# A minibinder interface on a cytochrome c domain

The target is a cytochrome c domain-containing protein from Pseudomonadota. Its sequence is: MFLTQSFQLRSWGVFLGMWICALSQGHAADVKAGQVKAGMCATCHGANGLSTMPNAPHLAGQPAIYIEEQLKQYRSGKRSNEVMAVMAKPLTDKEIEDLAAWYASIPIEVGQPR

The binder is a helical minibinder of 68 residues, with the starting sequence: GAKELLRELVRLADELERRARRDRKYDVLQAIAIVREVAAKMVVDDDDAVMRGFLEGLREILKKLENQ

This is the structural model for those sequences.
């Protein structure tokens, strides 16, 4: 009786641990690949994520989760913008993750107001 | 290759630009201008996937304009 219950708890824990490890072996975001892919974004958002256009936001230091969600929404049409919809169309989920990690990794410093 | 995709993209962009000017779709004109600039950079990198995605994006815009 007691040995059987102990075996079941240990077996369940091993299977759950194996699934967690398999997920953790998934692809971590690749900041370097994100930087390379950001070449297609730089025309509007700047090479360092500081925008050169009045209607394109700065991306430097934005949270990776936010960037990922916005790019997916532009790609699907859930968020509307004719420019960003075309820009996001060719992006894979991996490329979106890498781009988000790249821009989020850029350090920002708040200057004094003028 | 990427060069042939760029030629197709330019033809589609020209048609879209003509329609967007006629219909005063200034957001579409801005999108076309940006796509031309980025596509020219991506053809140097021989990135066929990006070029195909841009083509598909422009075709979706054309479909919207035809259905208005």
């Amino acid at each position: 009786m007691f040995l059987t219950q102990s075996f079941q708890l240990r077996s369940w824990g091993v299977f759950l641990g194996m699934w967690i490890c398999a997920l953790s072996q998934g692809h971590a975001a690749d900041v370097k690949a994100g930087q390379v892919k950001a070449g297609m974004c730089a025309t509007c958002h700047g090479a360092n994520g500081l925008s050169t256009m009045p209607n394109a936001p700065h991306l430097a230091g934005q949270p990776a989760i936010y960037i990922e969600e916005q790019l997916k929404q532009y790609r699907s049409g859930k968020r509307s913008n004719e420019v960003m919809a075309v820009m996001a169309k060719p992006l894979t989920d991996k490329e979106i993750e890498d781009l988000a990690a790249w821009y989020a990794s850029i350090p920002i410093e708040v200057g004094q107001p003028r | 290759g990427a060069k042939e995709l760029l030629r197709e993209l330019v033809r589609l962009a020209d048609e879209l630009e003509r329609r967007a000017r006629r219909d005063r779709k200034y957001d579409v004109l801005q999108a076309i201008a940006i796509v031309r600039e980025v596509a020219a950079k991506m053809v140097v990198d021989d990135d066929d996937a990006v070029m195909r995605g841009f083509l598909e994006g422009l075709r979706e815009i054309l479909k919207k304009l035809e259905n208005q």

The site comprises two helical segments of the target, one carrying M40, T43 and C44 and the other E82, V83, V86 and M87, with loop residues M53, P54, N55 and P90 nearby. In the starting design, I34, V35 and V38 on binder helix 2 and F54 on helix 3 cover this largely nonpolar surface. Binder residues D47, E60 and K64 form salt bridges with target K37, K89 and E82, respectively.

All structures and changes in binding described here are computed predictions, not measurements. Each variant is built on, and compared with, the best design so far, termed the baseline.

## Helix 2 and the methionine patch

Once Q30I and E37L are in the sequence, predicted affinity is far lower. In the baseline, binder Q30 grazes target M53, N55 and V83, while E37 rests against target T43. Both mutations remove hydrogen-bonding groups near polar target residues, but the variant has no reliable bound structure in which to examine the cost.

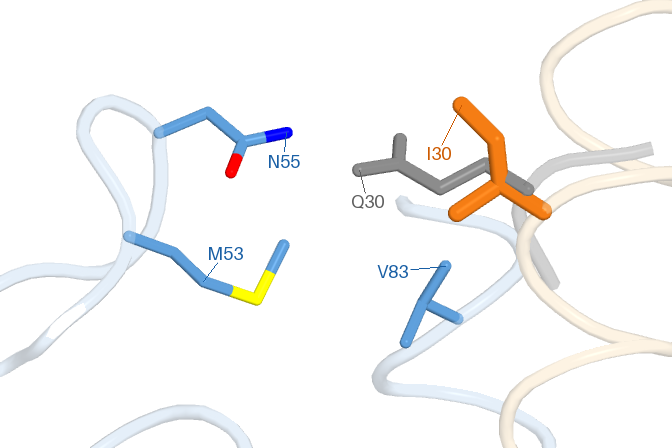
Q30I beside target M53, N55 and V83, with the old side chain in gray, the new one in orange and target residues in blue. In every panel, a dashed line is a polar contact in that particular model; a bond that most other predictions lack is treated as absent in the text.

For I34M, E37S and F54M, the computed result is much weaker binding. Binder I34 originally meets target C44 and V83, and F54 lies across a patch formed by target M40, V86, M87 and P90. Methionine is nonpolar but more flexible than either residue, and serine shortens the reach toward target T43. Looser packing is plausible, although the variant cannot be placed with confidence.

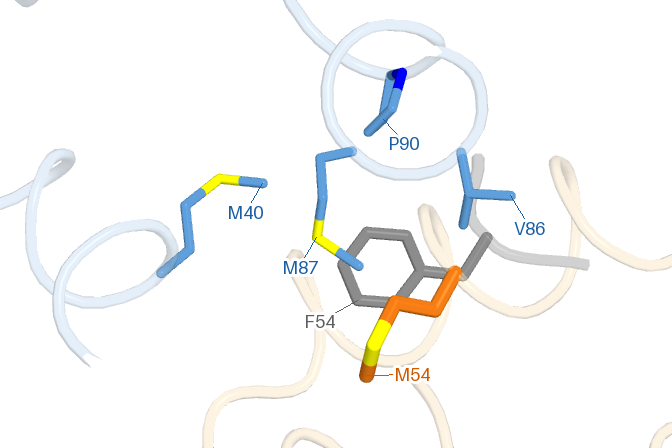
F54M with target M40, V86, M87 and P90.

The predicted effect of D47N with F54L is strongly unfavorable. Asparagine removes the charge that pairs the binder's loop with target K37, and leucine offers the methionine patch less surface than a phenyl ring. No dependable complex emerges, and either loss could be responsible.

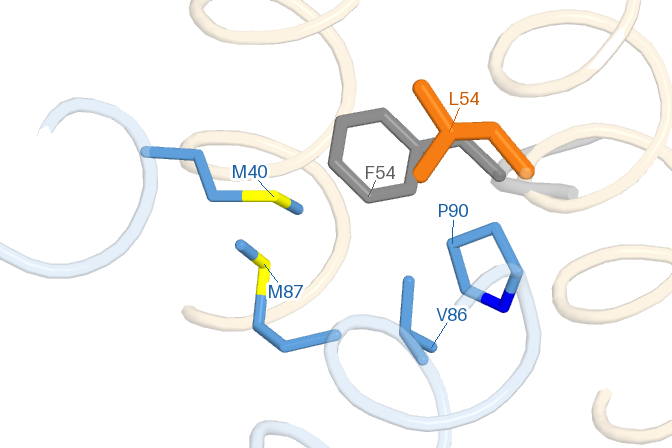
F54L with target M40, V86, M87 and P90.

## The charged rim

The combination of D27L, V50P and G53D is predicted to be highly unfavorable for binding. Leucine removes a negative charge close to target E82, which should in principle help, while binder V50 and G53 only brush the region around target P90. These contacts do not explain the loss, and the variant's position on the target is uncertain.

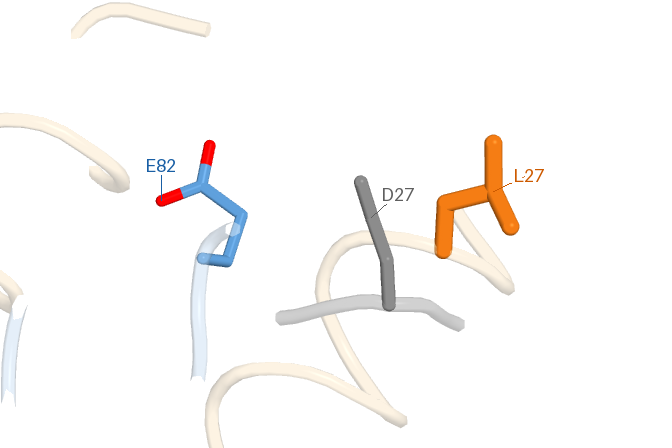
D27L near target E82, with the variant laid onto the baseline pose.

With D27R and E60R in place, affinity is expected to be lower. Arginine at binder position 27 could attract target E82, but at position 60 it replaces the salt-bridge partner of target K89 with a like charge. Without a credible bound structure, the balance is unresolved. The starting design remains the baseline.

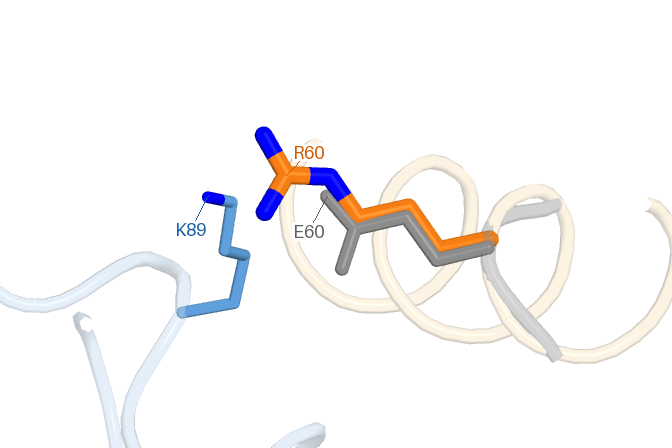
E60R beside target K89.

## Helix 3 and the surface around target T43

Computation gives tighter binding for E15K with L58F. Binder position 15, on helix 1, has no steady target contact before or after. L58 also has none, whereas F58 reaches target V86, suggesting that the larger ring extends the nonpolar face of helix 3. The gain comes despite lost packing between binder V35 and target M87, and between binder E37 and target T43. Both mutations enter the baseline.

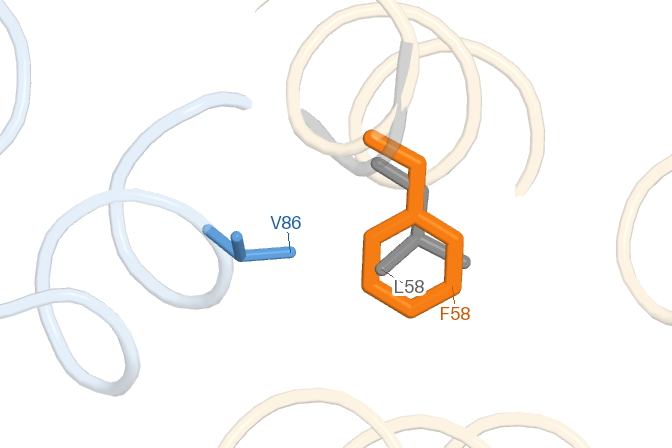
L58F beside target V86.

The modelled effect of E4A, K15E and E37Y on binding is strongly unfavorable. Binder E4 and K15 have no persistent contact with the target, and E37 now only skims target T43. No trustworthy arrangement is found for the variant, and so few prior contacts leave the loss unexplained.

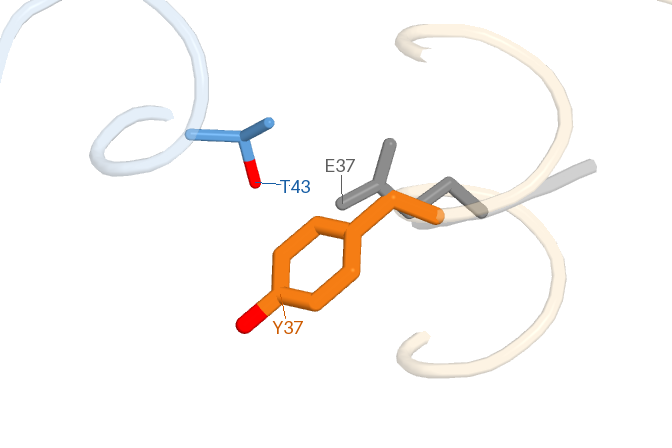
E37Y beside target T43.

Together, V50D, E56Q and K64H are predicted to be very unfavorable. Histidine, shorter than lysine and mostly uncharged, is unlikely to preserve the salt bridge from binder K64 to target E82. The other mutations remove a negative charge beside target K89 and add one near target K37 and P90. The bridge is a reasonable suspect, but the new complex is too uncertain to confirm it.

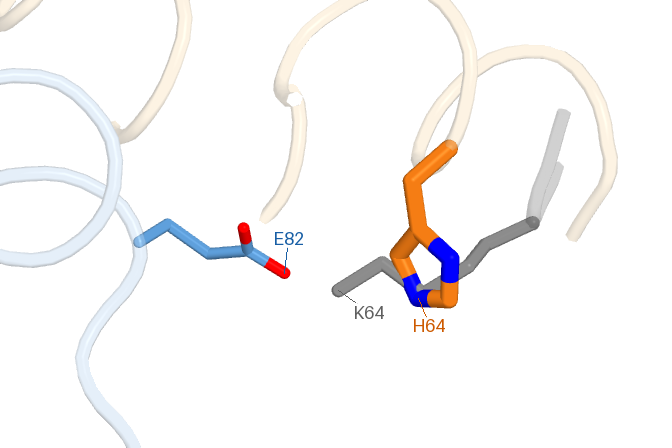
K64H near target E82, with the variant superimposed on the baseline pose.

Once E37Y, A49V and E60R are introduced, predicted affinity is higher. Where binder E37 scarcely reached target T43, Y37 lies against G39, M40 and T43, a surface that probably suits a flat ring because glycine leaves its backbone accessible. Neither V49 nor R60 contacts the target steadily, so the salt bridge to target K89 is lost.

The binder also shifts. Its Y26 now meets target P54 and its Q30 meets target C44 and M53, while its D27, V28 and A31 stop packing against target E82. E37Y and E60R have each appeared in a poorer variant, so the accompanying mutations evidently matter. All three mutations are carried forward.

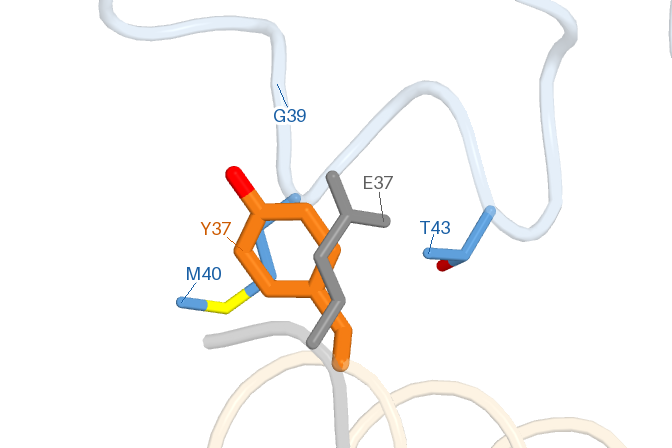
E37Y with target G39, M40 and T43, the previous binder laid onto the new pose.

## Helix 2 and the target loop around P54

For D27N, I34W and I61L, computed binding is much weaker. Binder I34 now sits against target M40 and M87; W34 keeps the M87 contact and hydrogen bonds to the M40 backbone. N27 meets target V83, and L61 adds target V86 to its contacts with E82 and V83. Binder Y37 gains a hydrogen bond to the target G39 backbone and F58 reaches target V83, but Y37 loses target M40 and F54 loses target V86. The bulky indole may disturb packing that is worth more than the new contacts.

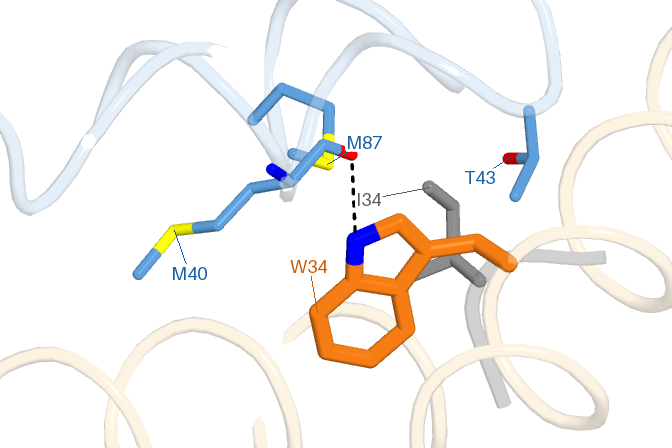
I34W with target M40, T43 and M87.

The prediction for Y26E, D27E and Y37L is a strongly unfavorable effect on binding. Two binder rings disappear, one from target P54 and N55 and the other from G39, M40 and T43, while position 27 keeps its negative charge. Lost aromatic packing is a likely cause, although the variant yields no reliable structure.

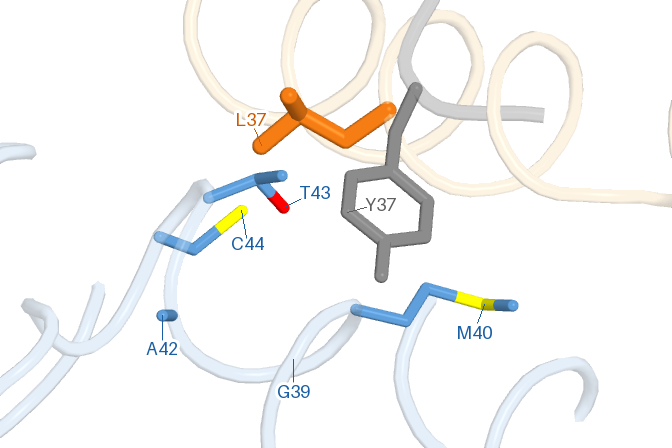
Y37L with target G39, M40, A42, T43 and C44, the variant laid onto the baseline pose.

The pair Q30W and G57I is modelled as highly unfavorable for binding. Binder Q30 fits among target C44, M53 and V83, and G57 lies just within reach of target V86. Both replacements are much larger and may hold the surfaces apart, though no convincing complex is available to show this.

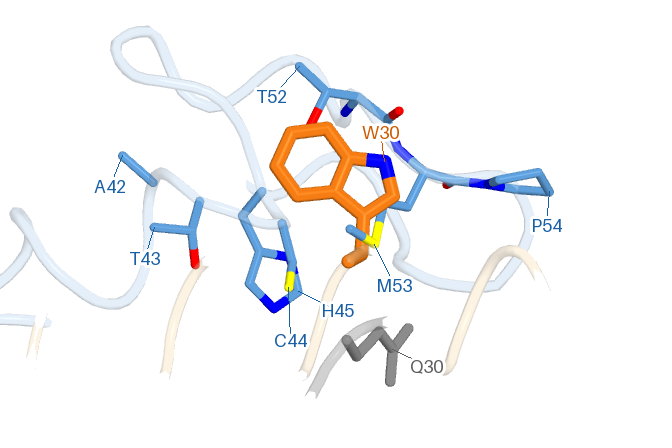
Q30W with target A42, T43, C44, H45, T52, M53 and P54, the variant overlaid on the baseline pose.

## The periphery and the aromatic contacts

With R11K and V50P in the sequence, affinity is predicted to be higher. Binder position 11 makes no steady target contact in either form, and P50 gives up valine's marginal contact with target P90, so the contacts do not explain the gain. Proline is often accommodated near the start of a helix, as here in helix 3, but V50P also belonged to an earlier, much poorer variant. Both mutations join the baseline.

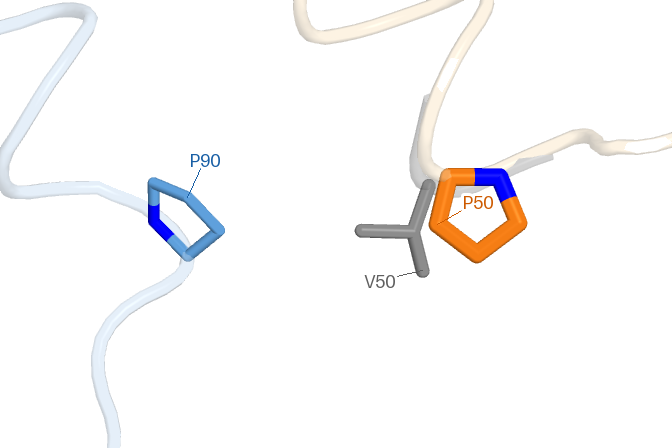
V50P near target P90.

Much weaker binding is computed for A33N, Y37F and F54D. Aspartate puts a charge where binder F54 covered the nonpolar methionine patch, chemically the most severe of the changes. Y37F removes only a hydroxyl, and A33N enlarges a residue at the edge of target T43 and M53. The variant cannot be positioned reliably, and the three effects are inseparable.

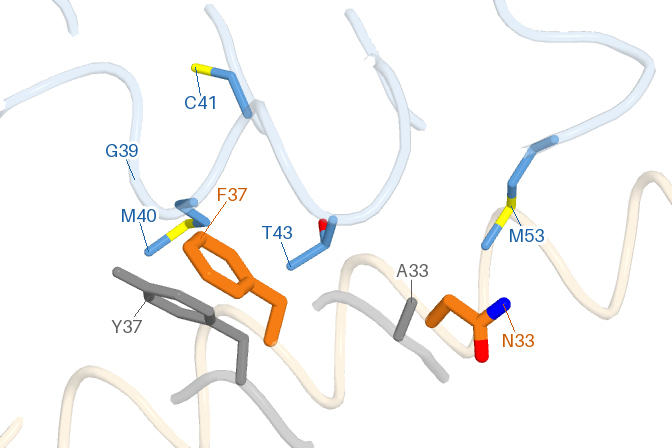
Y37F and A33N with target G39, M40, C41, T43 and M53, the variant laid onto the baseline pose.

The predicted effect of G53D with E56M is essentially nil. Neither helix 3 position holds a steady target contact before or after, consistent with their tolerance of change, and the baseline is kept. Since G53D and V50P have now each been tolerated, suspicion for their earlier joint loss falls on D27L, although the baseline then was different.

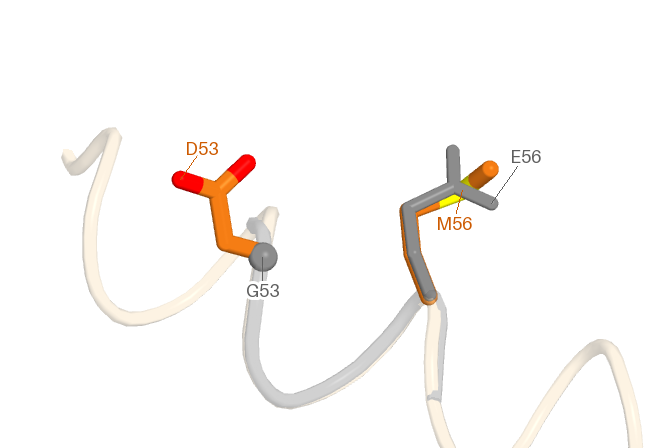
G53D and E56M, with no target residue close enough to be drawn.

A33K with Y37R is expected to be very unfavorable for binding. Lysine adds a long, charged chain near target T43 and M53, and arginine replaces the ring that covered target G39, M40 and T43. None of these target residues offers a complementary charge, which may be why no well-defined complex is predicted.

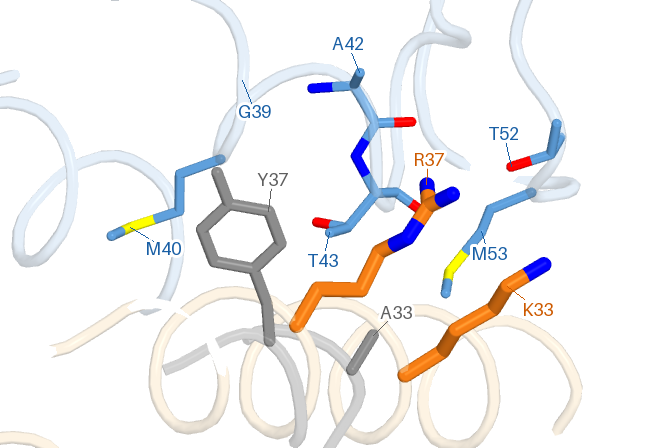
Y37R and A33K with target G39, M40, A42, T43, T52 and M53, the variant superimposed on the baseline pose.

Once V43D and F58L are present, predicted affinity is lower. Binder loop position 43 has no steady target contact with either side chain. F58 touches both V86 and M87 of the target in this baseline, whereas L58 retains only V86. This agrees with the earlier gain on introducing the ring, though neither variant changes position 58 alone. The mutations are not kept.

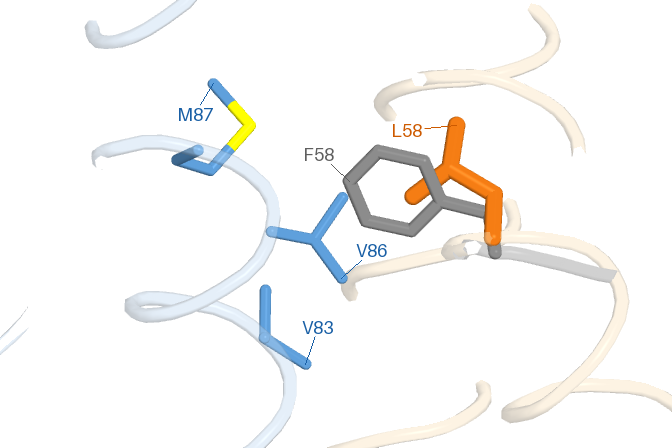
F58L with target V83, V86 and M87.

## The interface as a whole

The best design carries R11K, E15K, E37Y, A49V, V50P, L58F and E60R. It is predicted to bind far better than the starting design, with a confidently modelled interface. Its sequence is: GAKELLRELVKLADKLERRARRDRKYDVLQAIAIVRYVAAKMVVDDDDVPMRGFLEGFRRILKKLENQ

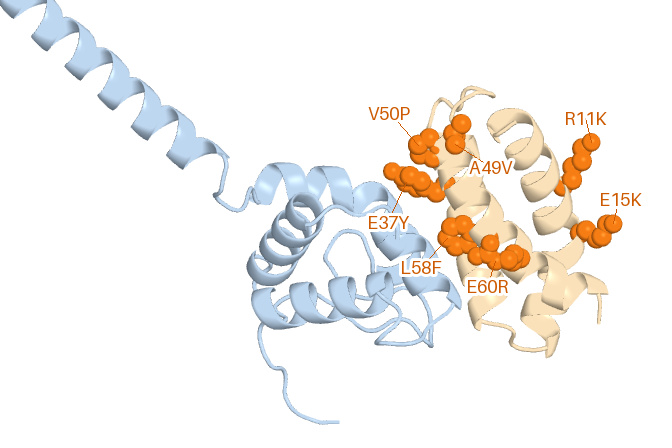
The final complex, with the target in pale blue, the binder in pale orange and side chains that differ from the start as orange spheres.

The predictions favor a binder that covers target M40, V86 and M87 with nonpolar side chains: phenylalanine at binder positions 54 and 58 and isoleucine at 34, with I61 alongside on target E82 and V83. Tyrosines extend the interface, binder Y37 over target G39, M40 and T43 and binder Y26 against target P54 and N55. The polar contacts worth preserving are those of binder Q30, which packs among target C44, M53 and V83 and hydrogen bonds to N55, and binder K64, which pairs with target E82. The salt bridge to target K89 appears dispensable.

Because every variant combines mutations, these preferences remain inferences. The predictions disfavor variants that replace the interface rings with aliphatic or charged side chains, put tryptophan at binder position 30 or 34, or enlarge A33 or G57. No variant that alters binder D27 improves on its baseline, despite the like charge on target E82. Overall, they favor aromatic coverage of the nonpolar site, with residues of moderate size at positions 30 and 34 between the rings.